The target was the bacterial ribosomal silencing factor RsfS: MKNVKNTLNSKHMLSTISNLLSEHHAINITTIDVKQTTSFTDFMLICEGTSQRHIEALVDELIKSPLITVRNKSQNKCKDDLWMVVDCLDVVVHIMHKDARHHYQLEKLWEPI

The starting binder was this nanobody, numbered sequentially along its chain: QVQLQESGGGLVQPGGSLRLSCAASGFTSFNYAMGWFRQAPGKEREFVAASTIILGRTNYADSVKGRFTISTDNAKNTVYLQMNSLNSGDTAVYYCAAGAYNRVRSVDAESYKYWGQGTQVTVSS

In silico complex, binder last:
Amino acid sequence: MKNVKNTLNSKHMLSTISNLLSEHHAINITTIDVKQTTSFTDFMLICEGTSQRHIEALVDELIKSPLITVRNKSQNKCKDDLWMVVDCLDVVVHIMHKDARHHYQLEKLWEPI
Amino acid sequence: QVQLQESGGGLVQPGGSLRLSCAASGFTSFNYAMGWFRQAPGKEREFVAASTIILGRTNYADSVKGRFTISTDNAKNTVYLQMNSLNSGDTAVYYCAAGAYNRVRSVDAESYKYWGQGTQVTVSS
């Protein structure tokens, strides 16, 4: 089985994504290393946009960047417009309004009870 | 309360097809993974397939690759397992399982927090 979990490549991709989001004014960028807890990705990146329009713009910047591989570009949405998910393979990016981030508390939901 | 309900099992001839469904309810988040495991009489439960609900990322056991396809309906929080080219080795009770996608290791049954009651699939001539 080819191991798409090359740690050096995923850390480089994480840095590239973080920088792009920061350059476009994403707020409270938090990364979680999930390599030892899940088989689906290496990193979970959570950040905030200030409005639905800002969240959509952040998604668009990730999709259009030639430096970032995005899977299923046309289908990266959650059930409301205040929380969008972008599948960047080894990094799964969650872009949320502060209200959605507070409500769902993704960091706490996925911690051991 | 999180609940998982399988459906679609039954009796089928070798070479035939079945589609299993697993509907999830009671989750407070939509970022979870769902998987299928199966257990034949006298054998240990084994991994079949898994998918993330929102992302549609999939993983398959080698024994079912090319024959089984997992898919999702995010609006219904439902995962389907299309099983084609069935043979006698596929006879088992099939269980649906779920957990947070950042806590699920696909093949590791113990990493899934929630389990359905199972649906019987029987392949016989």
């Amino acid at each position: 089985m080819k191991n798409v979990k090359n740690t050096l490549n995923s850390k480089h991709m994480l840095s590239t994504i973080s920088n792009l989001l920061s350059e476009h004014h994403a707020i409270n960028i938090t990364t979680i290393d999930v390599k030892q807890t899940t088989s689906f990705t290496d990193f979970m990146l959570i950040c905030e946009g200030t409005s639905q329009r800002h969240i959509e713009a952040l998604v668009d910047e990730l999709i259009k960047s030639p430096l970032i591989t995005v899977r299923n570009k046309s289908q990266n949405k959650c059930k409301d417009d205040l929380w969008m998910v972008v599948d960047c393979l080894d990094v799964v990016v969650h872009i949320m309004h502060k209200d959605a981030r507070h409500h769902y508390q993704l960091e706490k939901l996925w911690e051991p009870i | 309360q999180v609940q998982l309900q399988e459906s679609g099992g039954g009796l089928v001839q070798p070479g035939g097809s079945l589609r299993l469904s697993c509907a999830a309810s009671g989750f407070t988040s939509f970022n979870y993974a769902m998987g299928w495991f199966r257990q034949a009489p006298g054998k240990e439960r084994e991994f079949v397939a898994a998918s993330t609900i929102i992302l549609g990322r999939t993983n398959y056991a080698d024994s079912v690759k090319g024959r089984f396809t997992i898919s999702t309906d995010n609006a219904k929080n439902t995962v389907y397992l299309q099983m084609n080219s069935l043979n006698s080795g596929d006879t088992a009770v099939y269980y649906c399982a779920a957990g947070a996608y950042n806590r699920v290791r696909s093949v590791d049954a113990e990493s899934y927090k929630y389990w359905g009651q199972g649906t019987q699939v029987t392949v016989s001539s």

All structures and effects on binding were computed, and none was tested experimentally.

## Round 1: Arg105 and Lys113

The first changes were Arg105→Tyr and Lys113→Phe in the binder's CDR3 loop. Arg105 had hydrogen-bonded to the target's Gln36 backbone and rested against Thr38, while Lys113 only grazed target Ile113. With these changes made, predicted binding went down sharply. The variant could not be placed reliably on the target, so no new contacts explained the loss.

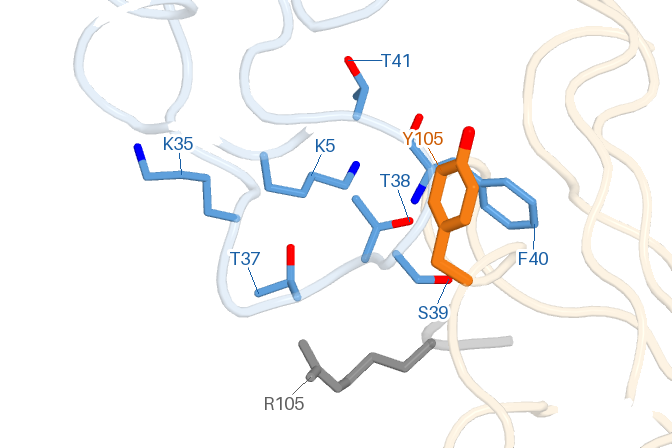
Arg105→Tyr overlaid on the earlier pose near target Thr37 and Thr38, with the old side chain gray, the new one orange and target residues blue. The close-ups each come from a single predicted structure, whose polar contacts are dashed; some don't hold up in repeat predictions, and the text doesn't count them.

## Round 2: Phe30, Ile54 and Arg57

Phe30→Val in CDR1 came with Ile54→Leu and Arg57→Tyr in CDR2. Phe30 had touched target Lys79, and Ile54 made only glancing contacts. Arg57 had formed a salt bridge with target Asp87 and hydrogen bonds to the Phe40 and Leu89 backbones. The computed verdict was strongly destabilizing for binding. No dependable structure emerged, though losing arginine's polar network was a plausible cause.

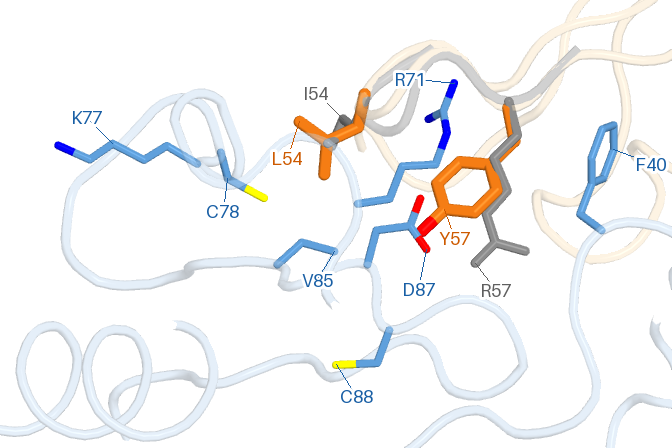
Arg57→Tyr and Ile54→Leu overlaid on the earlier pose near target Phe40, Val85 and Asp87.

## Round 3: Leu55, Arg103 and Arg105

This round combined Leu55→Ile, Arg103→Thr and Arg105→Tyr. Leu55 had lain against target Asp87 and Val92, Arg103 along target Trp110 to Pro112, and Arg105 against target Thr38. The complex was predicted to be much looser than with the running best. Its geometry was uncertain, and Tyr105, although shared with round 1, could not be singled out.

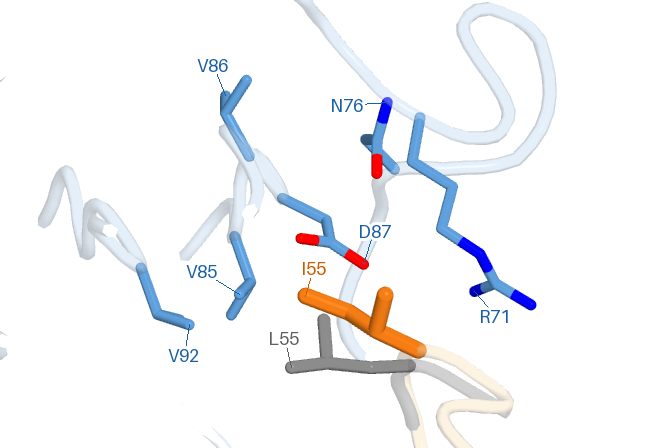
Leu55→Ile overlaid on the earlier pose near target Arg71, Asp87 and Val92.

## Round 4: Ala33, Asn102 and Val104

Next came Ala33→Asp, Asn102→Gly and Val104→Ala. Ala33 and Val104 had both touched target Phe40, while Asn102 met target Val34, Met44 and Trp110. The model expected binding to fall. It gave no trustworthy pose, but putting a charge beside an aromatic ring while trimming other side chains probably cost nonpolar packing.

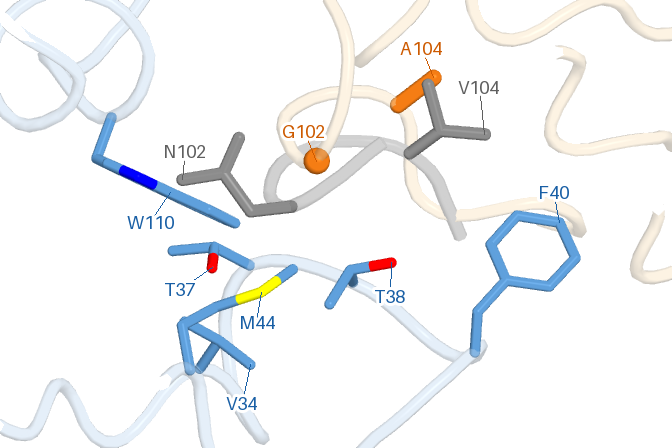
Asn102→Gly and Val104→Ala with target Val34, Phe40, Met44 and Trp110.

## Round 5: Asn31 and Tyr101

Asn31→Phe was paired with Tyr101→Phe. Asn31 had touched target Trp83 and Trp110. Tyr101 had sat against target Val92, His94 and Trp110, hydrogen-bonding to the histidine. Predicted recognition of the target was poorer. The new contacts were unresolved, but phenylalanine lacks tyrosine's hydroxyl, so losing that bond may have contributed.

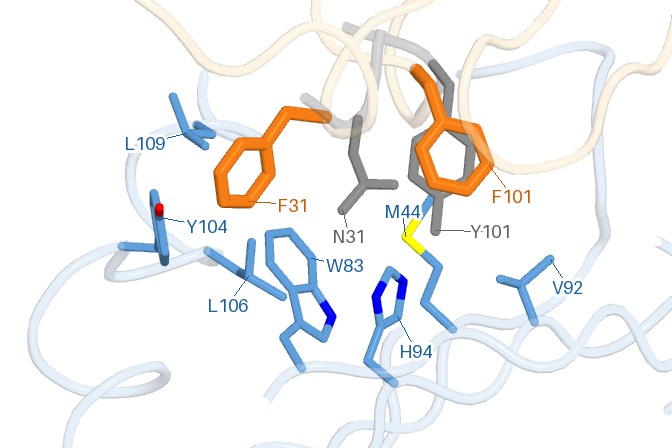
Tyr101→Phe and Asn31→Phe with target Trp83, Val92 and His94.

## Round 6: Asn102 and Arg103

Asn102→Phe and Arg103→Leu altered CDR3 neighbors that had both touched target Trp110, with Arg103 also bonding to its backbone. When both were made, modeled binding dropped steeply. Leucine's side chain cannot donate a hydrogen bond, but without a reliable pose the cause stayed open. The starting design remained the running best.

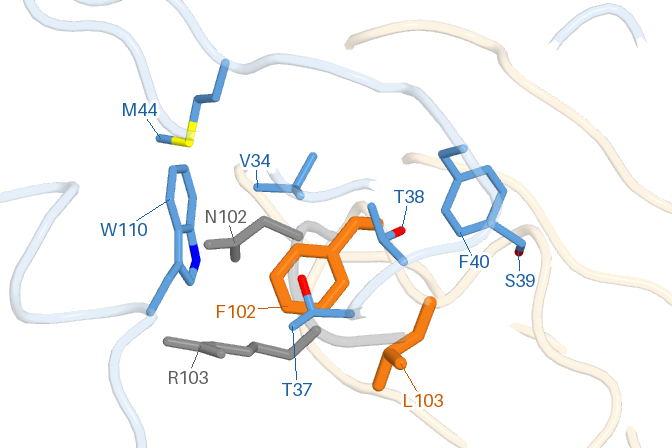
Asn102→Phe and Arg103→Leu overlaid on the earlier pose near target Val34, Met44 and Trp110.

## Round 7: Arg57 and Asn102

Arg57→His replaced the salt-bridge partner of target Asp87, and Asn102→Trp enlarged the residue facing target Val34, Met44 and Trp110. The pair was predicted to stabilize binding, and both changes were carried forward.

His57 lay against target Phe40 and hydrogen-bonded to Arg71 and Asp87. Trp102 kept the backbone bond to target Thr37 and reached Met44, Leu106 and Leu109. The large indole probably suited this hydrophobic patch, while histidine could engage both a basic and an acidic neighbor. Either might have outweighed the contacts lost elsewhere, including that of binder Phe30 with target Lys79.

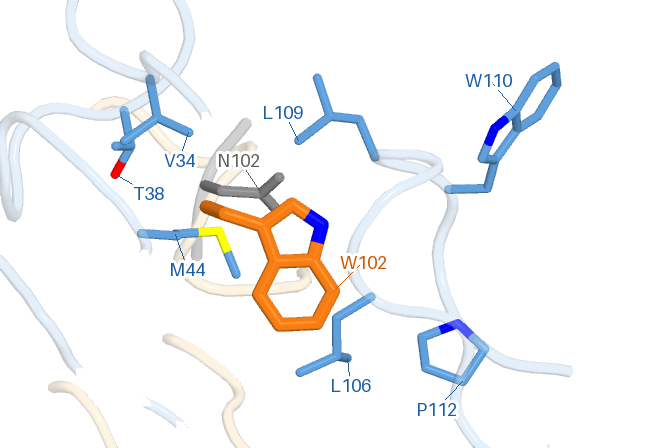
Asn102→Trp with target Met44, Leu106, Leu109 and Trp110.

## Round 8: Leu55 and Val104

The changes were Leu55→Gln and Val104→Met. Leu55 had touched target Val92, while Val104 met target Phe40 and bonded through its backbone to Thr37, Thr38 and Ser39. The modeled complex was far looser than with the running best. No clear pose was found, but glutamine may have been too polar for its site, or methionine too long.

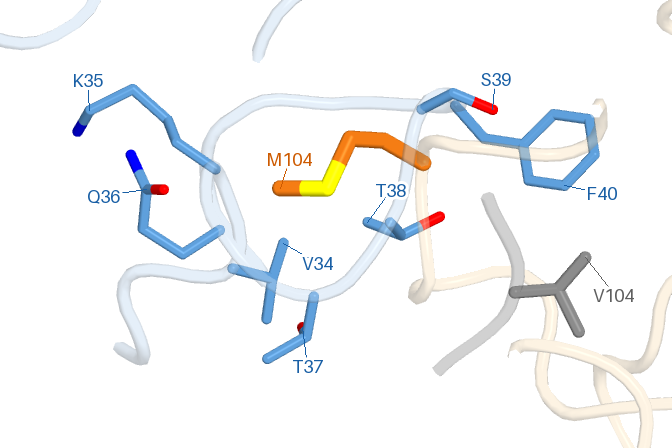
Val104→Met overlaid on the earlier pose near target Thr37, Thr38, Ser39 and Phe40.

## Round 9: Thr52, Ala100 and Tyr101

This variant carried Thr52→Val, Ala100→Thr and Tyr101→Ala. Thr52 had touched target Phe40, Ala100 had no consistent partner, and Tyr101 engaged target Val92 and His94. Binding was expected to fall substantially. The binder's placement was uncertain, although removing the whole tyrosine ring seemed the likeliest cause.

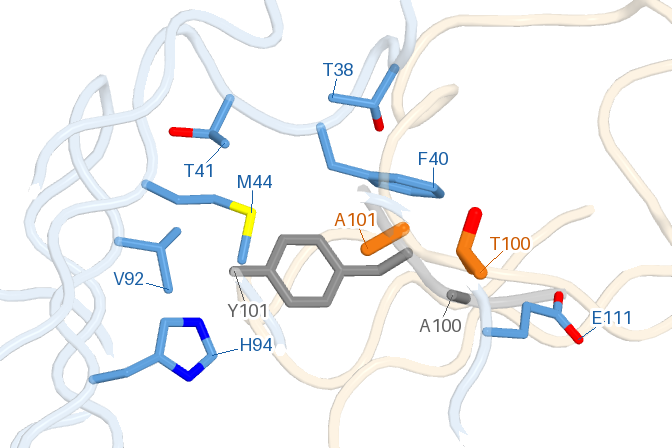
Tyr101→Ala and Ala100→Thr overlaid on the earlier pose near target Val92, His94 and Glu111.

## Round 10: Asn31, Ile54 and Arg103

Asn31→Leu, Ile54→Leu and Arg103→Lys came together. By now Asn31 only skimmed the surface around target Trp83, Ile54 touched target Cys78, and Arg103 bonded to the target's Leu109 backbone. Computed recognition was better, and all three changes joined the running best.

Leu31 settled against target Trp83, Leu54 met target Val85, and Lys103 preserved the backbone bond. Improved hydrophobic contact was a reasonable explanation, though no single change could take the credit.

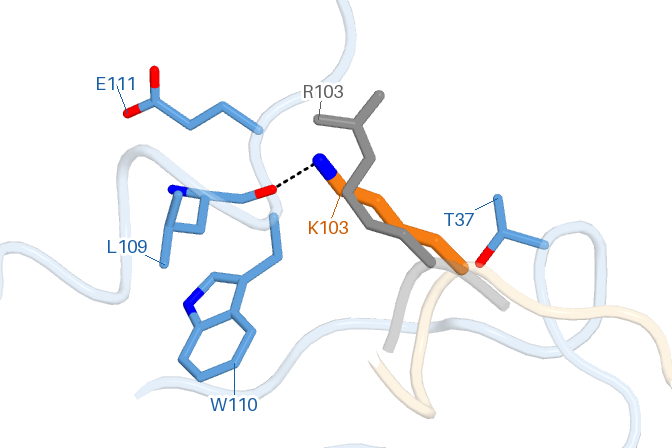
Arg103→Lys with target Thr37, Leu109, Trp110 and Glu111.

## Round 11: Leu55 and Tyr101

Leu55→Phe and Tyr101→Asn changed residues that had both touched target Val92, with Tyr101 also meeting target Met44 and His94. Making them sent predicted binding far down. With no credible structure, it could only be inferred that asparagine left the ring's space unfilled or that phenylalanine crowded its site.

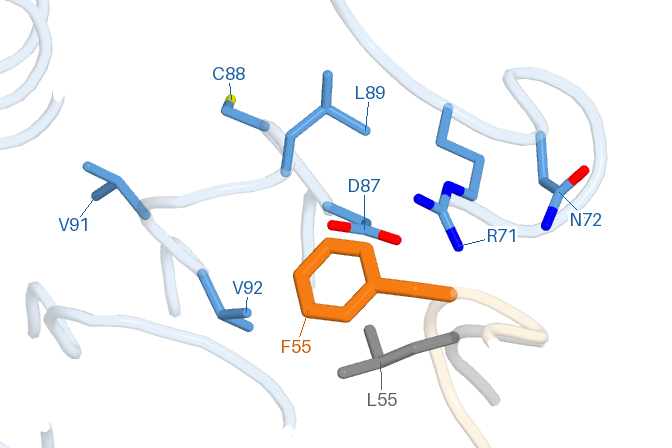
Leu55→Phe overlaid on the earlier pose near target Asn72, Asp87 and Val92.

## Round 12: Phe30 and Tyr101

Phe30→Tyr added a hydroxyl to a ring lying against target Cys78, Lys79 and Trp83, while Tyr101→Leu replaced the partner of target His94. The prediction was a large destabilization of binding. The contacts could not be established, but the result fitted a preference for both ring and hydroxyl at binder position 101.

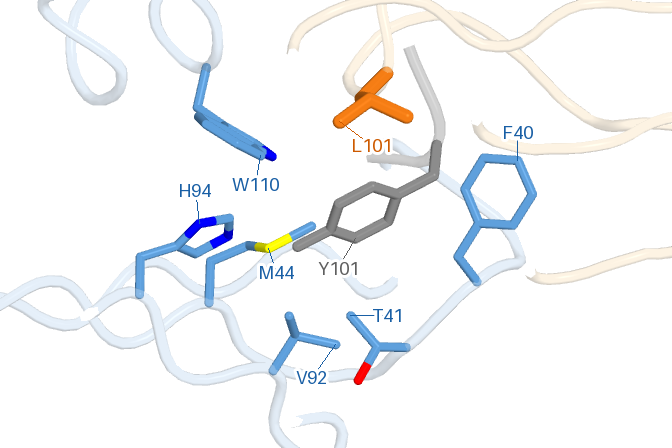
Tyr101→Leu with target Met44, Val92 and His94.

## Round 13: Val104 and Arg105

Val104→Ile and Arg105→Tyr altered residues resting on target Phe40 and Thr38, respectively. The complex was computed to be much looser than with the running best. It had no well-defined pose, but extra bulk may have disturbed the close backbone pairing along this part of CDR3.

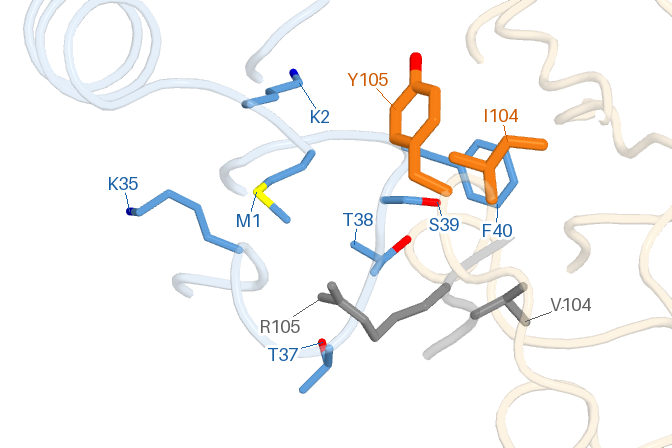
Arg105→Tyr and Val104→Ile overlaid on the earlier pose near target Thr37, Thr38 and Phe40.

## Round 14: Thr52 and Trp102

Thr52→Ile accompanied Trp102→Leu. Thr52 had touched target Phe40, and Trp102 had spanned target Met44, Leu109 and Trp110. The model expected binding to fall steeply.

Ile52 still met target Phe40, but Leu102's side chain reached only target Met44. Binder Leu55 and His57 also lost contacts with target Asp87. Leucine probably covered too little of the hydrophobic patch, and isoleucine may have nudged CDR2 aside.

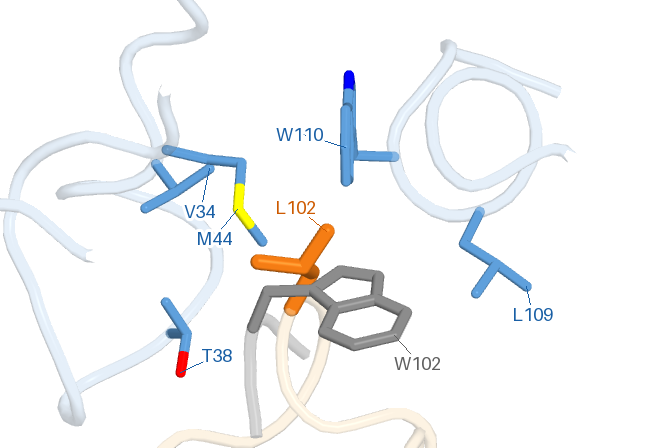
Trp102→Leu with target Met44, Leu109 and Trp110.

## Round 15: Phe27 and His57

The changes were Phe27→Asn and His57→Tyr. Phe27 had leaned on target Tyr104, while His57 hydrogen-bonded to target Arg71, Asp87 and the Phe40 backbone. Predicted recognition was far poorer. No reliable pose showed why, though tyrosine, as in round 2, may have fitted this polar site badly.

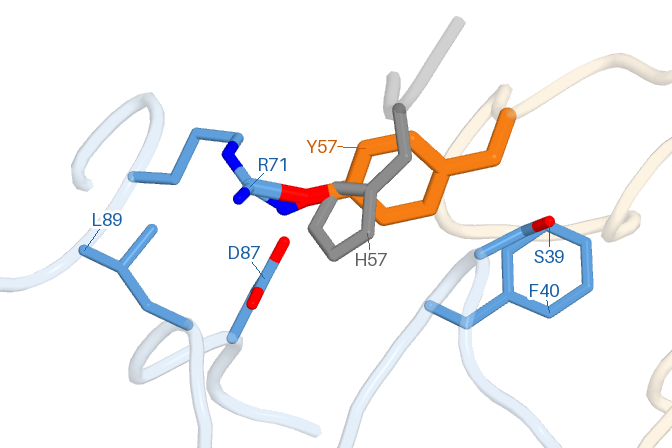
His57→Tyr with target Phe40, Arg71 and Asp87.

## Round 16: Phe30 and Ser106

Phe30→Pro was combined with Ser106→Val. Phe30 had covered target Cys78, Lys79 and Trp83, and Ser106 had bonded to target Ser39 through both backbone and side chain. With these changes, predicted binding went up, and both were kept.

Val106 retained the backbone bond and packed against target Ser39 and Phe40. Pro30 touched only target Cys78, but binder Leu31 and Leu54 now reached that cysteine too, and Leu31 also met target His94. Binder Val104 lost its backbone bond to target Thr37. Added nonpolar packing, perhaps helped by a stiffer CDR1, apparently outweighed the lost bonds.

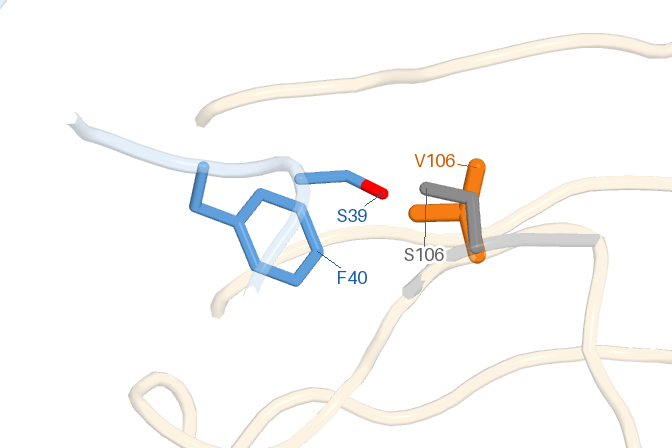
Ser106→Val with target Ser39 and Phe40.

## Round 17: Leu54, His57 and Lys103

Leu54→Ile, His57→Arg and Lys103→Arg restored starting residues. Leu54 had touched target Lys77, Cys78 and Val85, His57 had bonded to target Arg71, and Lys103 to the target's Leu109 backbone. The modeled verdict was destabilizing for binding.

Ile54 no longer reached target Lys77, while Arg103 kept the backbone bond. Arg57 bonded to the target's Phe40 and Leu89 backbones but brought its positive charge close to target Arg71, suggesting repulsion.

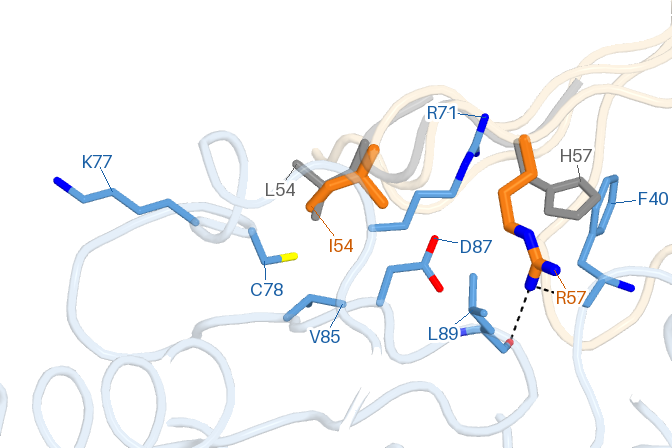
His57→Arg and Leu54→Ile with target Phe40, Arg71, Lys77 and Val85.

## Round 18: Thr28, His57 and Lys103

Thr28→Pro came with His57→Arg and Lys103→Arg. The old residues had hydrogen-bonded to target Lys79, Arg71 and Leu109, respectively. The complex was predicted to be looser than with the running best.

Pro28 and Arg103 made only faint contacts. Arg57 regained its salt bridge with target Asp87 but again sat near target Arg71, so the bridge apparently could not offset the like charges and lost bonds.

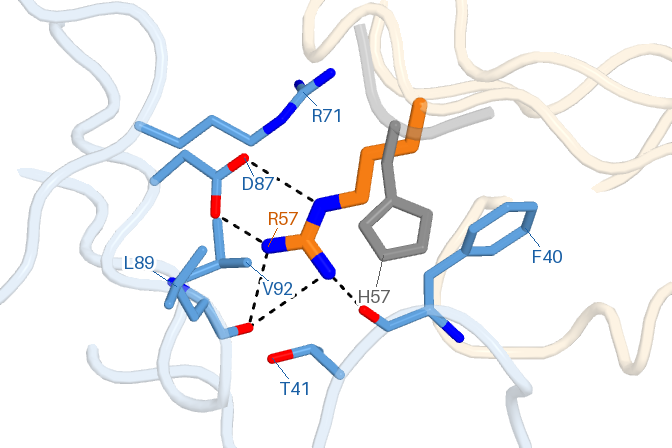
His57→Arg with target Phe40, Arg71, Asp87 and Leu89.

## Round 19: Ala33 and Lys103

Ala33→Val enlarged a residue touching target Phe40, and Lys103→Arg replaced the partner of the target's Leu109 backbone. Binding was expected to fall sharply.

Val33 still met target Phe40, Arg103 shifted to target Trp110 and Glu111, and binder Val106 lost its packing against target Ser39. Valine may have crowded the site, but the contacts did not clearly explain so large a loss.

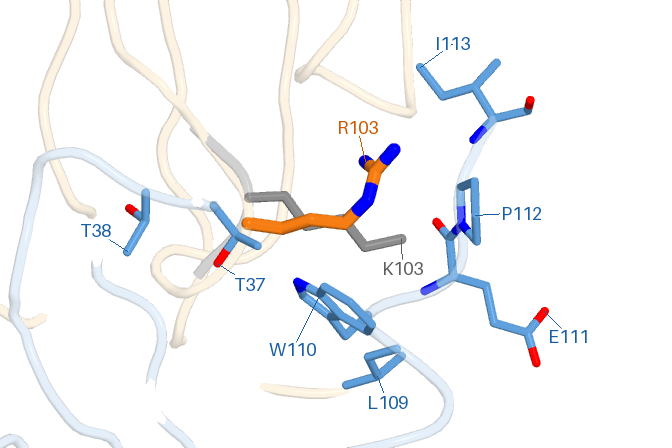
Lys103→Arg with target Leu109, Trp110 and Glu111.

## What the predictions favored

The best design came from round 16 and carried Phe30→Pro, Asn31→Leu, Ile54→Leu, Arg57→His, Asn102→Trp, Arg103→Lys and Ser106→Val. It was predicted to bind far better than the start, with moderate confidence in its modeled interface.

Its sequence was: QVQLQESGGGLVQPGGSLRLSCAASGFTSPLYAMGWFRQAPGKEREFVAASTILLGHTNYADSVKGRFTISTDNAKNTVYLQMNSLNSGDTAVYYCAAGAYWKVRVVDAESYKYWGQGTQVTVSS

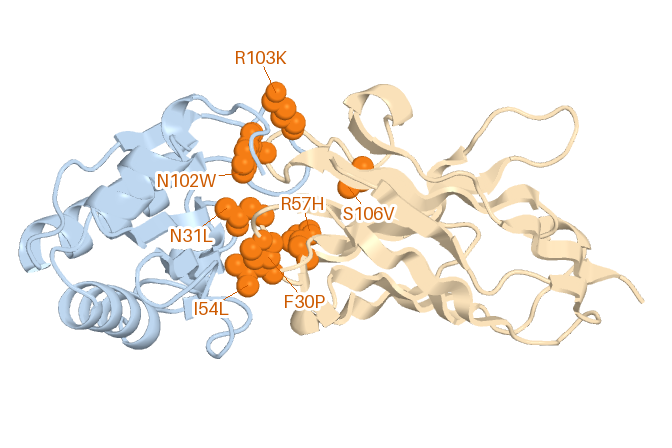
The final complex, with the target pale blue, the binder pale orange and side chains that differ from the start as orange spheres.

The predictions favored an interface centered on CDR3, with Tyr101 offering a ring and hydroxyl to target His94, Trp102 covering target Met44, Leu106 and Leu109, and Lys103 bonding to the target's backbone. The loop's own backbone gripped target Thr37 to Ser39, while compact binder residues Ala33, Thr52, Val104 and Val106 surrounded target Phe40. Binder leucines 31, 54 and 55, together with Pro30, covered the target's nonpolar Cys78, Trp83, Val85 and Val92. Beside target Arg71, designs with histidine at binder position 57 fared best.

The predictions argued against replacing binder Tyr101, shrinking Trp102, changing Leu55, adding bulk or charge at the small residues 33, 52 and 104, putting tyrosine at 57 or 105, or returning arginine to 57 or 103. Because every round combined changes, these preferences remained inferences from groups of substitutions.